# Designing a minibinder against a Peptoniphilus MpsC domain protein

Our target is the Na+-translocating membrane potential-generating system MpsC domain-containing protein from Peptoniphilus.

Target sequence, possibly a single domain of the protein: MNSIIKKEEIKAREISDELMYYFFSENIHTFSIYVTFYEDHFIISARGKTKTPPKSVDDLMFIMNSKRMSEVEDYYDGILGFGHTGSDYNILGTLIDEASVTFEDEILNFVIRRNF

Starting minibinder sequence: MEELTREEIEEKIREAFEEDPDYLQVIVFMIVGRSFRAKRFRVKLGMTVEELIEEVREFMDSSSASGLKYYLNISRN

Structure prediction before any mutation:
């Protein structure tokens, strides 16, 4: 078994979990997450149905640009056991090489790429 | 983060590369309305600044929306 692929499977689960957390935090309870592994990268597509556009696209940009991990994150991880933290978590800073977010026709859509 | 023109993005990348290309990485954000795209570019061993700028230009050219705003993050590993 390719150990690089096994490590990347863990990253895909982490990204998917963060997307799921985001959808729930926005009261989006109808969504899909679609994961495809290629030879040297994976793509995660996530779609959530919502009537309101996310006011936090600019906030996502700030979060993506921030350094990962803070003392607050460690505290919340210990309480919840899921490894998620507040606004300081930076998916692009540590996990993702390219991302797009769009909102159209009541669908919030993420497309995320990570290179091995 | 400060909104930049494409020319300002290229200037800042060139300045950072010429100062020290080691472990340099760049994230370019493109935002219009309620949508954004972002891509990370890492300097590879032996890469020239022109090669890096060409990659960034290709990304920025991949969107043609009116009112597109650009943002830049530069960091070293």
């Amino acid at each position: 078994m390719n150990s690089i692929i096994k490590k990347e499977e863990i990253k895909a689960r982490e990204i998917s979990d963060e997307l799921m957390y985001y959808f729930f935090s926005e009261n989006i309870h109808t969504f899909s997450i679609y994961v495809t592994f290629y030879e040297d990268h994976f793509i995660i597509s996530a779609r959530g149905k919502t009537k309101t556009p996310p006011k936090s696209v600019d906030d996502l940009m700030f979060i993506m640009n921030s350094k990962r991990m803070s003392e607050v994150e460690d505290y919340y991880d210990g309480i919840l056991g899921f490894g998620h933290t507040g606004s300081d978590y930076n998916i692009l800073g540590t996990l993702i090489d390219e991302a797009s977010v769009t909102f159209e026709d009541e669908i919030l859509n993420f497309v995320i790429r990570r290179n091995f | 983060m400060e909104e930049l023109t494409r020319e300002e993005i290229e200037e800042k990348i060139r300045e950072a590369f010429e100062e020290d290309p080691d472990y340099l990485q760049v994230i370019v954000f493109m935002i219009v309305g309620r949508s954004f795209r972002a891509k990370r570019f890492r300097v590879k061993l032996g890469m020239t600044v022109e090669e890096l700028i060409e990659e960034v230009r290709e990304f920025m050219d991949s969107s043609s929306a009116s009112g597109l705003k650009y943002y830049l993050n530069i960091s070293r590993n």

Every structure and every change in binding here is a computer prediction, with nothing measured at the bench.

## A binder loop and the second helix

We look first at R34M, and the predicted call is that it sharply reduces binding. The binder's Arg34 sits in the loop between its first two strands, resting against the target's Pro53 and Phe103. Methionine keeps a long, flexible side chain but drops the charge. The variant cannot be placed on the target with confidence, so we have no new contacts to explain the loss. The starting design remains our best so far, which I'll call the incumbent.

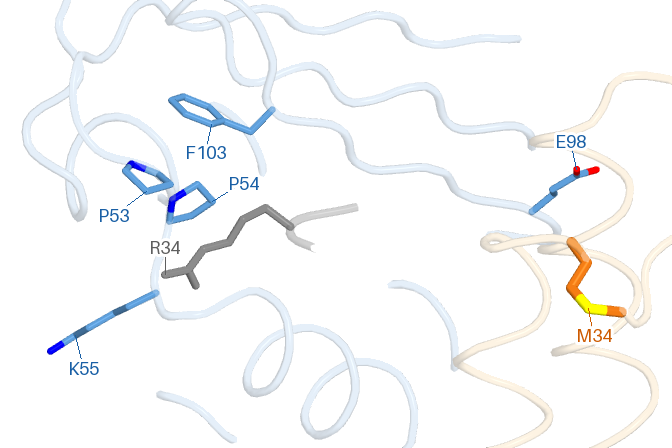
R34M is laid onto the earlier pose near target Pro53 and Phe103, with the old side chain gray, the new one orange and target residues blue. Each close-up shows one of several predicted models, with close polar atoms joined by dashes; the text goes by what most predictions agree on, which may be fewer bonds.

If F59R is introduced into the binder, binding is predicted to weaken greatly. Phe59, in the binder's second helix, only grazes the target's Glu98. You might expect arginine to suit that acidic neighbor, yet no reliable complex emerges. So faint a contact hardly explains the result; perhaps the aromatic ring supports the binder's own fold. We keep Phe59.

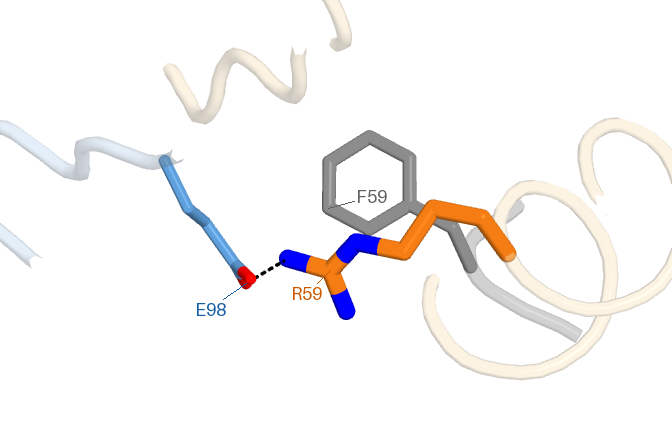
Here is F59R, drawn with the target's Glu98.

## The paired strand and its hydrophobic surroundings

So, the A38L variant versus the incumbent: the variant is predicted to bind tighter. Position 38 lies on the binder's second strand, which pairs with a target strand, and alanine offers just a backbone hydrogen bond to the target's Ala99. Leucine keeps that bond and also nestles against target Met64, Glu98 and Ala99. The added packing seems to outweigh a cost nearby, where binder Arg40 loses its packing against target Gly93 and its salt bridge to Asp97. This design becomes the incumbent.

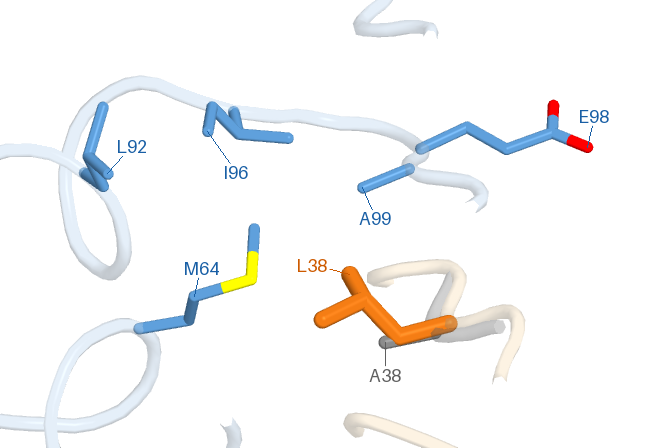
A38L appears among target residues including Met64, Glu98 and Ala99.

F29M yields a binder that is expected to grip the target far less firmly than the incumbent does. Phe29, on the binder's first strand, lies against the target's Met61 and Asn65. With methionine, we get no trustworthy bound arrangement. Both side chains are hydrophobic, so I infer that the ring's broad, rigid shape matters here. Phe29 stays.

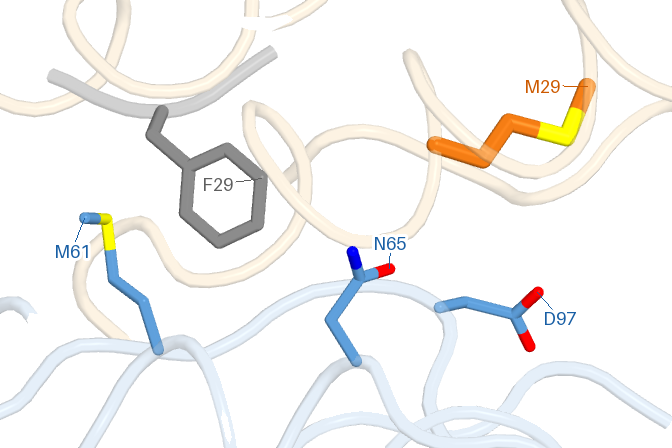
F29M is overlaid on the earlier pose, with target Met61, Asn65 and Asp97.

What happens to predicted binding with R34P is that it stays about where it was. In the incumbent, binder Arg34 touches the target's Pro53, whereas proline touches Phe103 instead. Evidently this loop position can do without a positive charge, so charge loss alone cannot explain the methionine result. Proline may suit the bend of the loop, but with no clear gain we keep arginine.

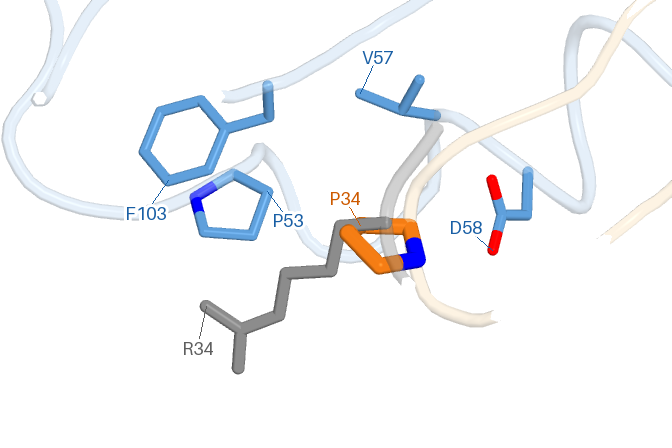
R34P is shown with the target's Pro53, Val57 and Phe103.

Against the target, the F36Y form is predicted to perform worse than the incumbent. Phe36, on the binder's second strand, sits among target Val57, Leu60, Met64 and Val101, and its backbone hydrogen-bonds to that of Val101. Tyrosine preserves all of this, although binder Asn73 loses touch with target Asn65. A plausible reading is that a polar hydroxyl is costly in such oily surroundings. We leave this swap behind.

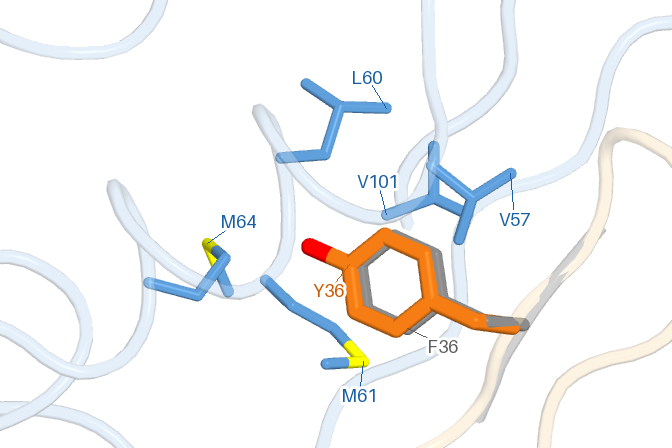
F36Y is drawn with target Val57, Leu60, Met61, Met64 and Val101.

## Charged strand positions and the adjoining loop

Now we look at K39E, where the predicted call is reduced binding. Lys39, on the binder's second strand, leans on the target's Glu98; glutamate contacts Ser100 instead, and the whole binder shifts. Binder Met1 picks up target Val57, and binder Ile27 picks up Met61 and Met64. Meanwhile, binder Phe29, Ile31 and Arg34 let go of target Asn65, Met61 and Pro53, respectively. Repulsion between the new glutamate and Glu98 could drive this rearrangement. The incumbent holds.

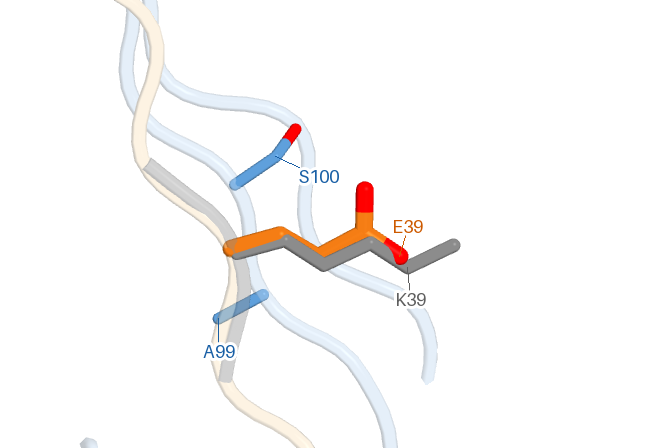
K39E is shown by target Ala99 and Ser100, with the old binder laid onto the new pose.

If we introduce G33F, binding is expected to fall steeply. Gly33, in the loop leading into the binder's second strand, only brushes the target's Val57, and the phenylalanine variant finds no convincing placement. Glycine can adopt backbone angles that other residues find difficult, so a bulky replacement may strain or crowd the loop, though the contacts cannot tell us. Glycine stays.

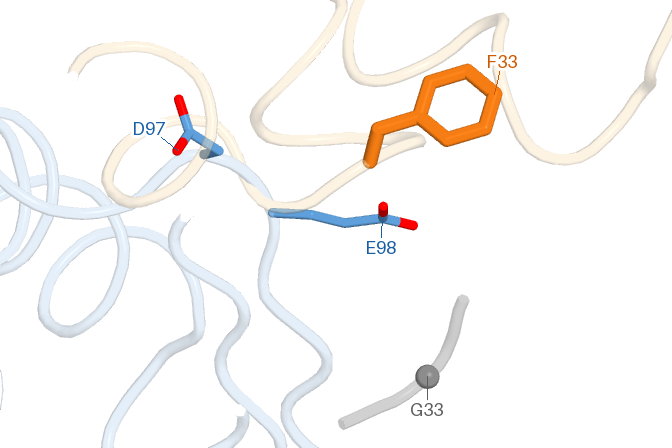
G33F is superimposed on the earlier pose, with target Asp97 and Glu98 drawn.

So, R40A versus the incumbent: the variant binds far more weakly in the prediction. From the binder's second strand, Arg40 hydrogen-bonds to the backbone of target Gly93 and Ile96 and rests against Thr94 and Asp97. Alanine retains only the packing and the backbone pairing with Asp97. Binder Arg42 gains a hydrogen bond to the target's Ile96 backbone, which apparently cannot compensate. I infer that position 40 needs a side chain that can reach the target's backbone and donate hydrogen bonds. We discard the swap.

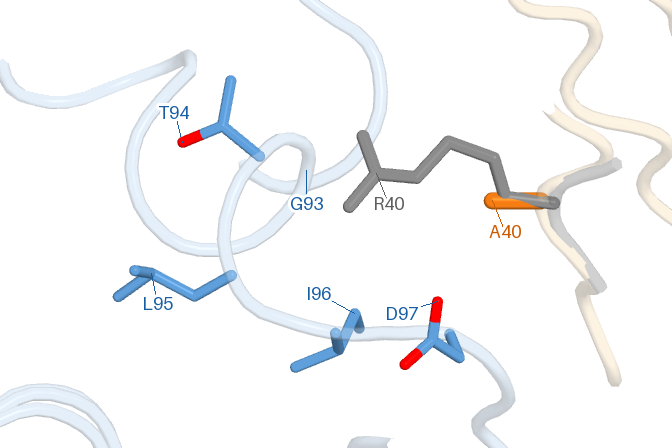
R40A appears beside the target stretch from Gly93 to Asp97.

R37E yields a design predicted to hold the target less firmly than the incumbent does. Arg37, also on the binder's second strand, forms a salt bridge with target Glu98 and touches Ser100. Glutamate keeps the Ser100 contact but loses the bridge. Binder Lys39 now pairs with Glu98, yet putting an acid near this acidic target residue still seems costly. We stay with Arg37.

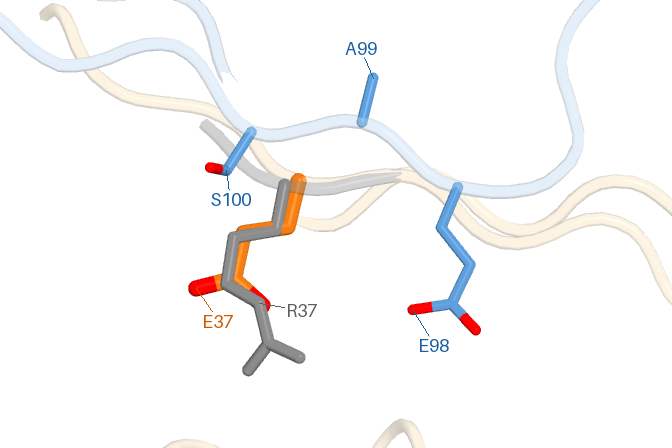
R37E is shown with target Glu98, Ala99 and Ser100.

## Along the target's helix and strand edge

What happens to computed binding with I31V is that it goes up. Ile31, on the binder's first strand, contacts Val57 and Met61 of a target helix. Valine, still branched and hydrophobic but a carbon smaller, contacts only Met61. A lost contact doesn't explain an improvement, though the smaller side chain may let its neighbors settle more comfortably. The incumbent now carries I31V/A38L.

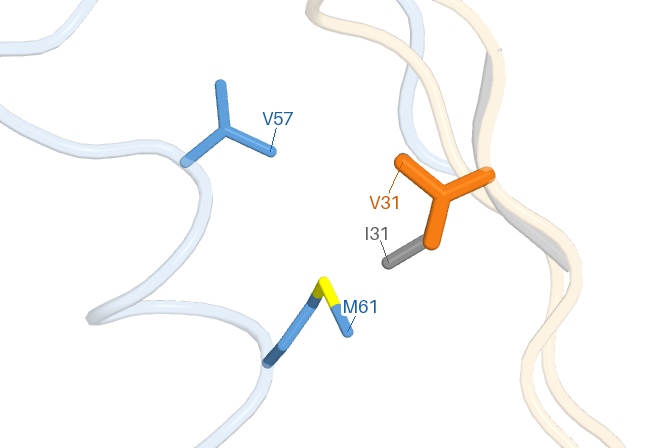
I31V is drawn next to the target's Val57 and Met61.

Against the target, the R42L form is expected to perform far worse than the incumbent. Arg42, further along the binder's second strand, makes a salt bridge to target Asp97 while lying close to the positively charged Arg68. Leucine would remove both the attraction and the repulsion, and it leaves us without a dependable complex. This polar neighborhood may simply suit a hydrophobic side chain poorly. Arg42 remains.

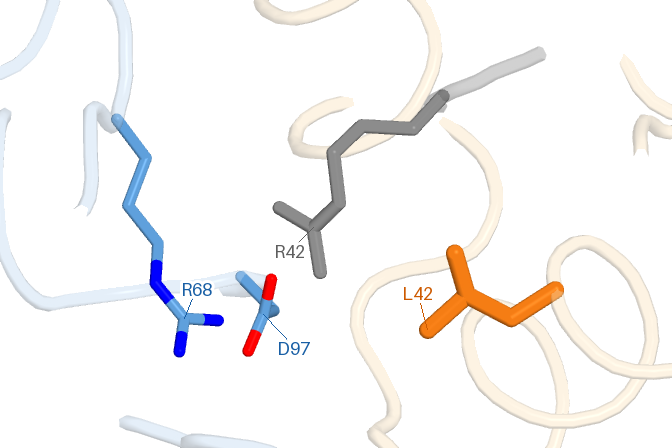
R42L is laid onto the earlier pose near target Arg68 and Asp97.

We look next at L38A, and the predicted call is that it reduces binding. Restoring alanine to the binder's second strand preserves the backbone hydrogen bond with target Ala99 but gives up the packing against Met64, Glu98 and Ala99. Leucine is therefore favored with either isoleucine or valine at binder position 31, which strengthens the inference that its bulk fills useful space. We keep Leu38.

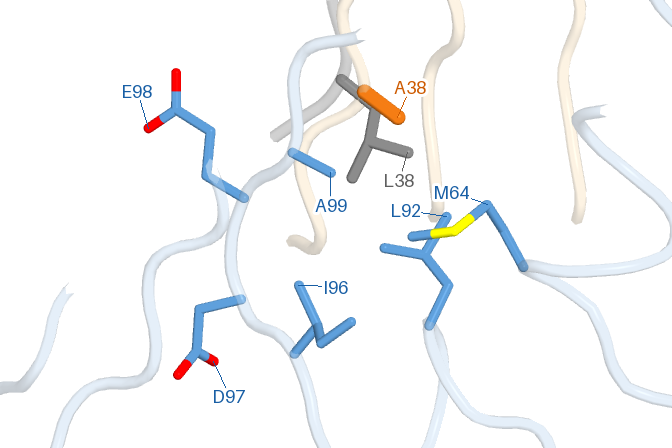
L38A is shown among target residues including Met64, Glu98 and Ala99.

## Loops on the target and the binder

If R40K is introduced, binding is predicted to improve. In the incumbent, binder Arg40 hydrogen-bonds to the backbone of target Ser66, Gly93 and Ile96 and lies against Lys67, Arg68 and Asp97. Lysine keeps those hydrogen bonds, adds one to the backbone of target Met64, and rests against Ile96 and Asp97, with the backbone pairing to Asp97 intact. Elsewhere, binder Gln25 and Ile27 gain contact with target Lys67 and Ser66, respectively.

Lysine's compact charged tip probably fits this cluster of backbone carbonyls better than arginine's broad, flat one, while alanine cannot reach them at all. We carry R40K forward into the incumbent.

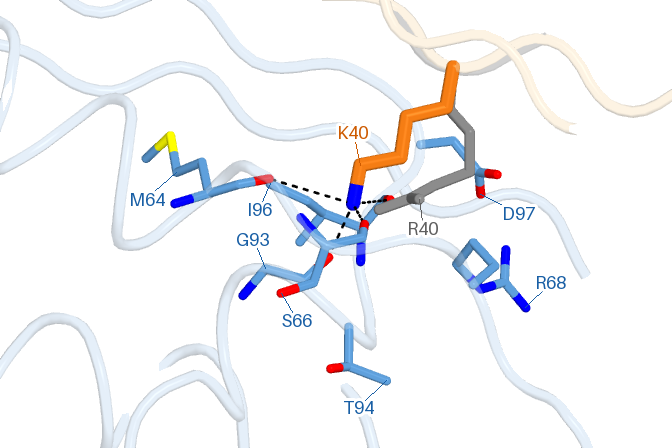
R40K appears with target residues including Met64, Ser66, Gly93, Ile96 and Asp97.

So, R34P versus this updated incumbent: they are predicted to bind about the same. Once more, the binder's loop residue trades target Pro53 for Phe103. This time binder Ser35 also gains a hydrogen bond to the backbone of Phe103, but the changes appear to balance out. Arg34 keeps its place.

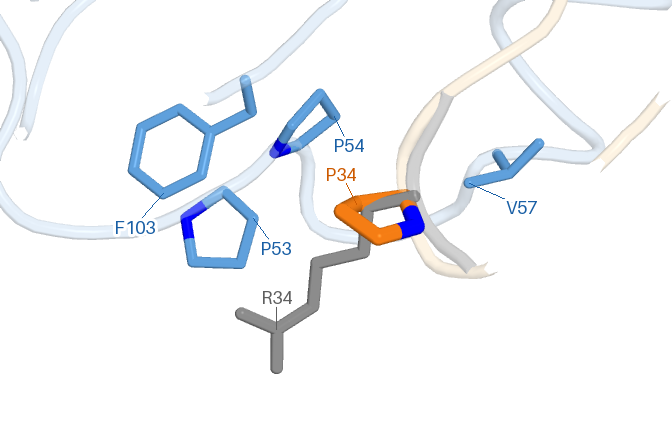
R34P is drawn with target Pro53, Pro54, Val57 and Phe103.

L45P yields a binder expected to grip about as firmly as the incumbent. Position 45 lies in a binder loop beyond the second strand, and neither leucine nor proline makes lasting contact with the target. The loop presumably accommodates proline's restricted backbone without disturbing the interface. The incumbent is unchanged.

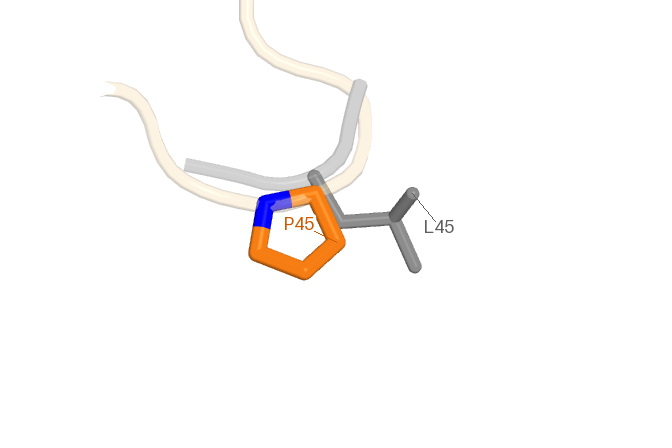
L45P is shown with no target residue near enough to draw.

## What this target wants from a binder

The best design overall carries I31V/A38L/R40K. It is predicted to bind far better than the starting design, and its interface is modelled with confidence.

Its sequence is: MEELTREEIEEKIREAFEEDPDYLQVIVFMVVGRSFRLKKFRVKLGMTVEELIEEVREFMDSSSASGLKYYLNISRN

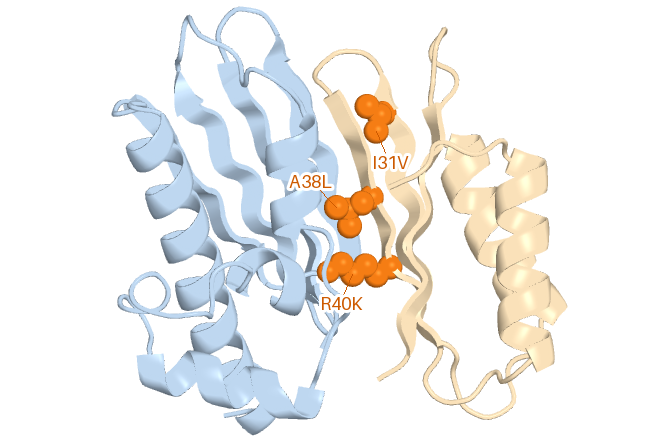
The whole final complex shows the target in pale blue, the binder in pale orange, and the I31V/A38L/R40K side chains as orange spheres.

The predictions favor a binder strand that pairs with the target's strand, with backbone hydrogen bonds from binder positions 36, 38 and 40 to target Val101, Ala99 and Asp97. Along that strand, they favor phenylalanine at 36 for the hydrophobic patch, leucine at 38 to reach target Met64, and lysine at 40 to engage the target's backbone carbonyls. On the binder's first strand, they prefer an aromatic ring at 29 and the compact valine at 31, both against target Met61.

They disfavor glutamate at binder positions 37 and 39, near target Glu98, and leucine in place of Arg42. Salt bridges may not be the whole reason, since neither Arg37 nor Arg42 retains one in the final complex. They also argue against tyrosine at 36, alanine at 38 or 40, and methionine at 34, although proline is tolerated at 34 and 45. And they favor keeping binder Gly33 and Phe59: a residue that hardly touches the target can still be very costly to replace.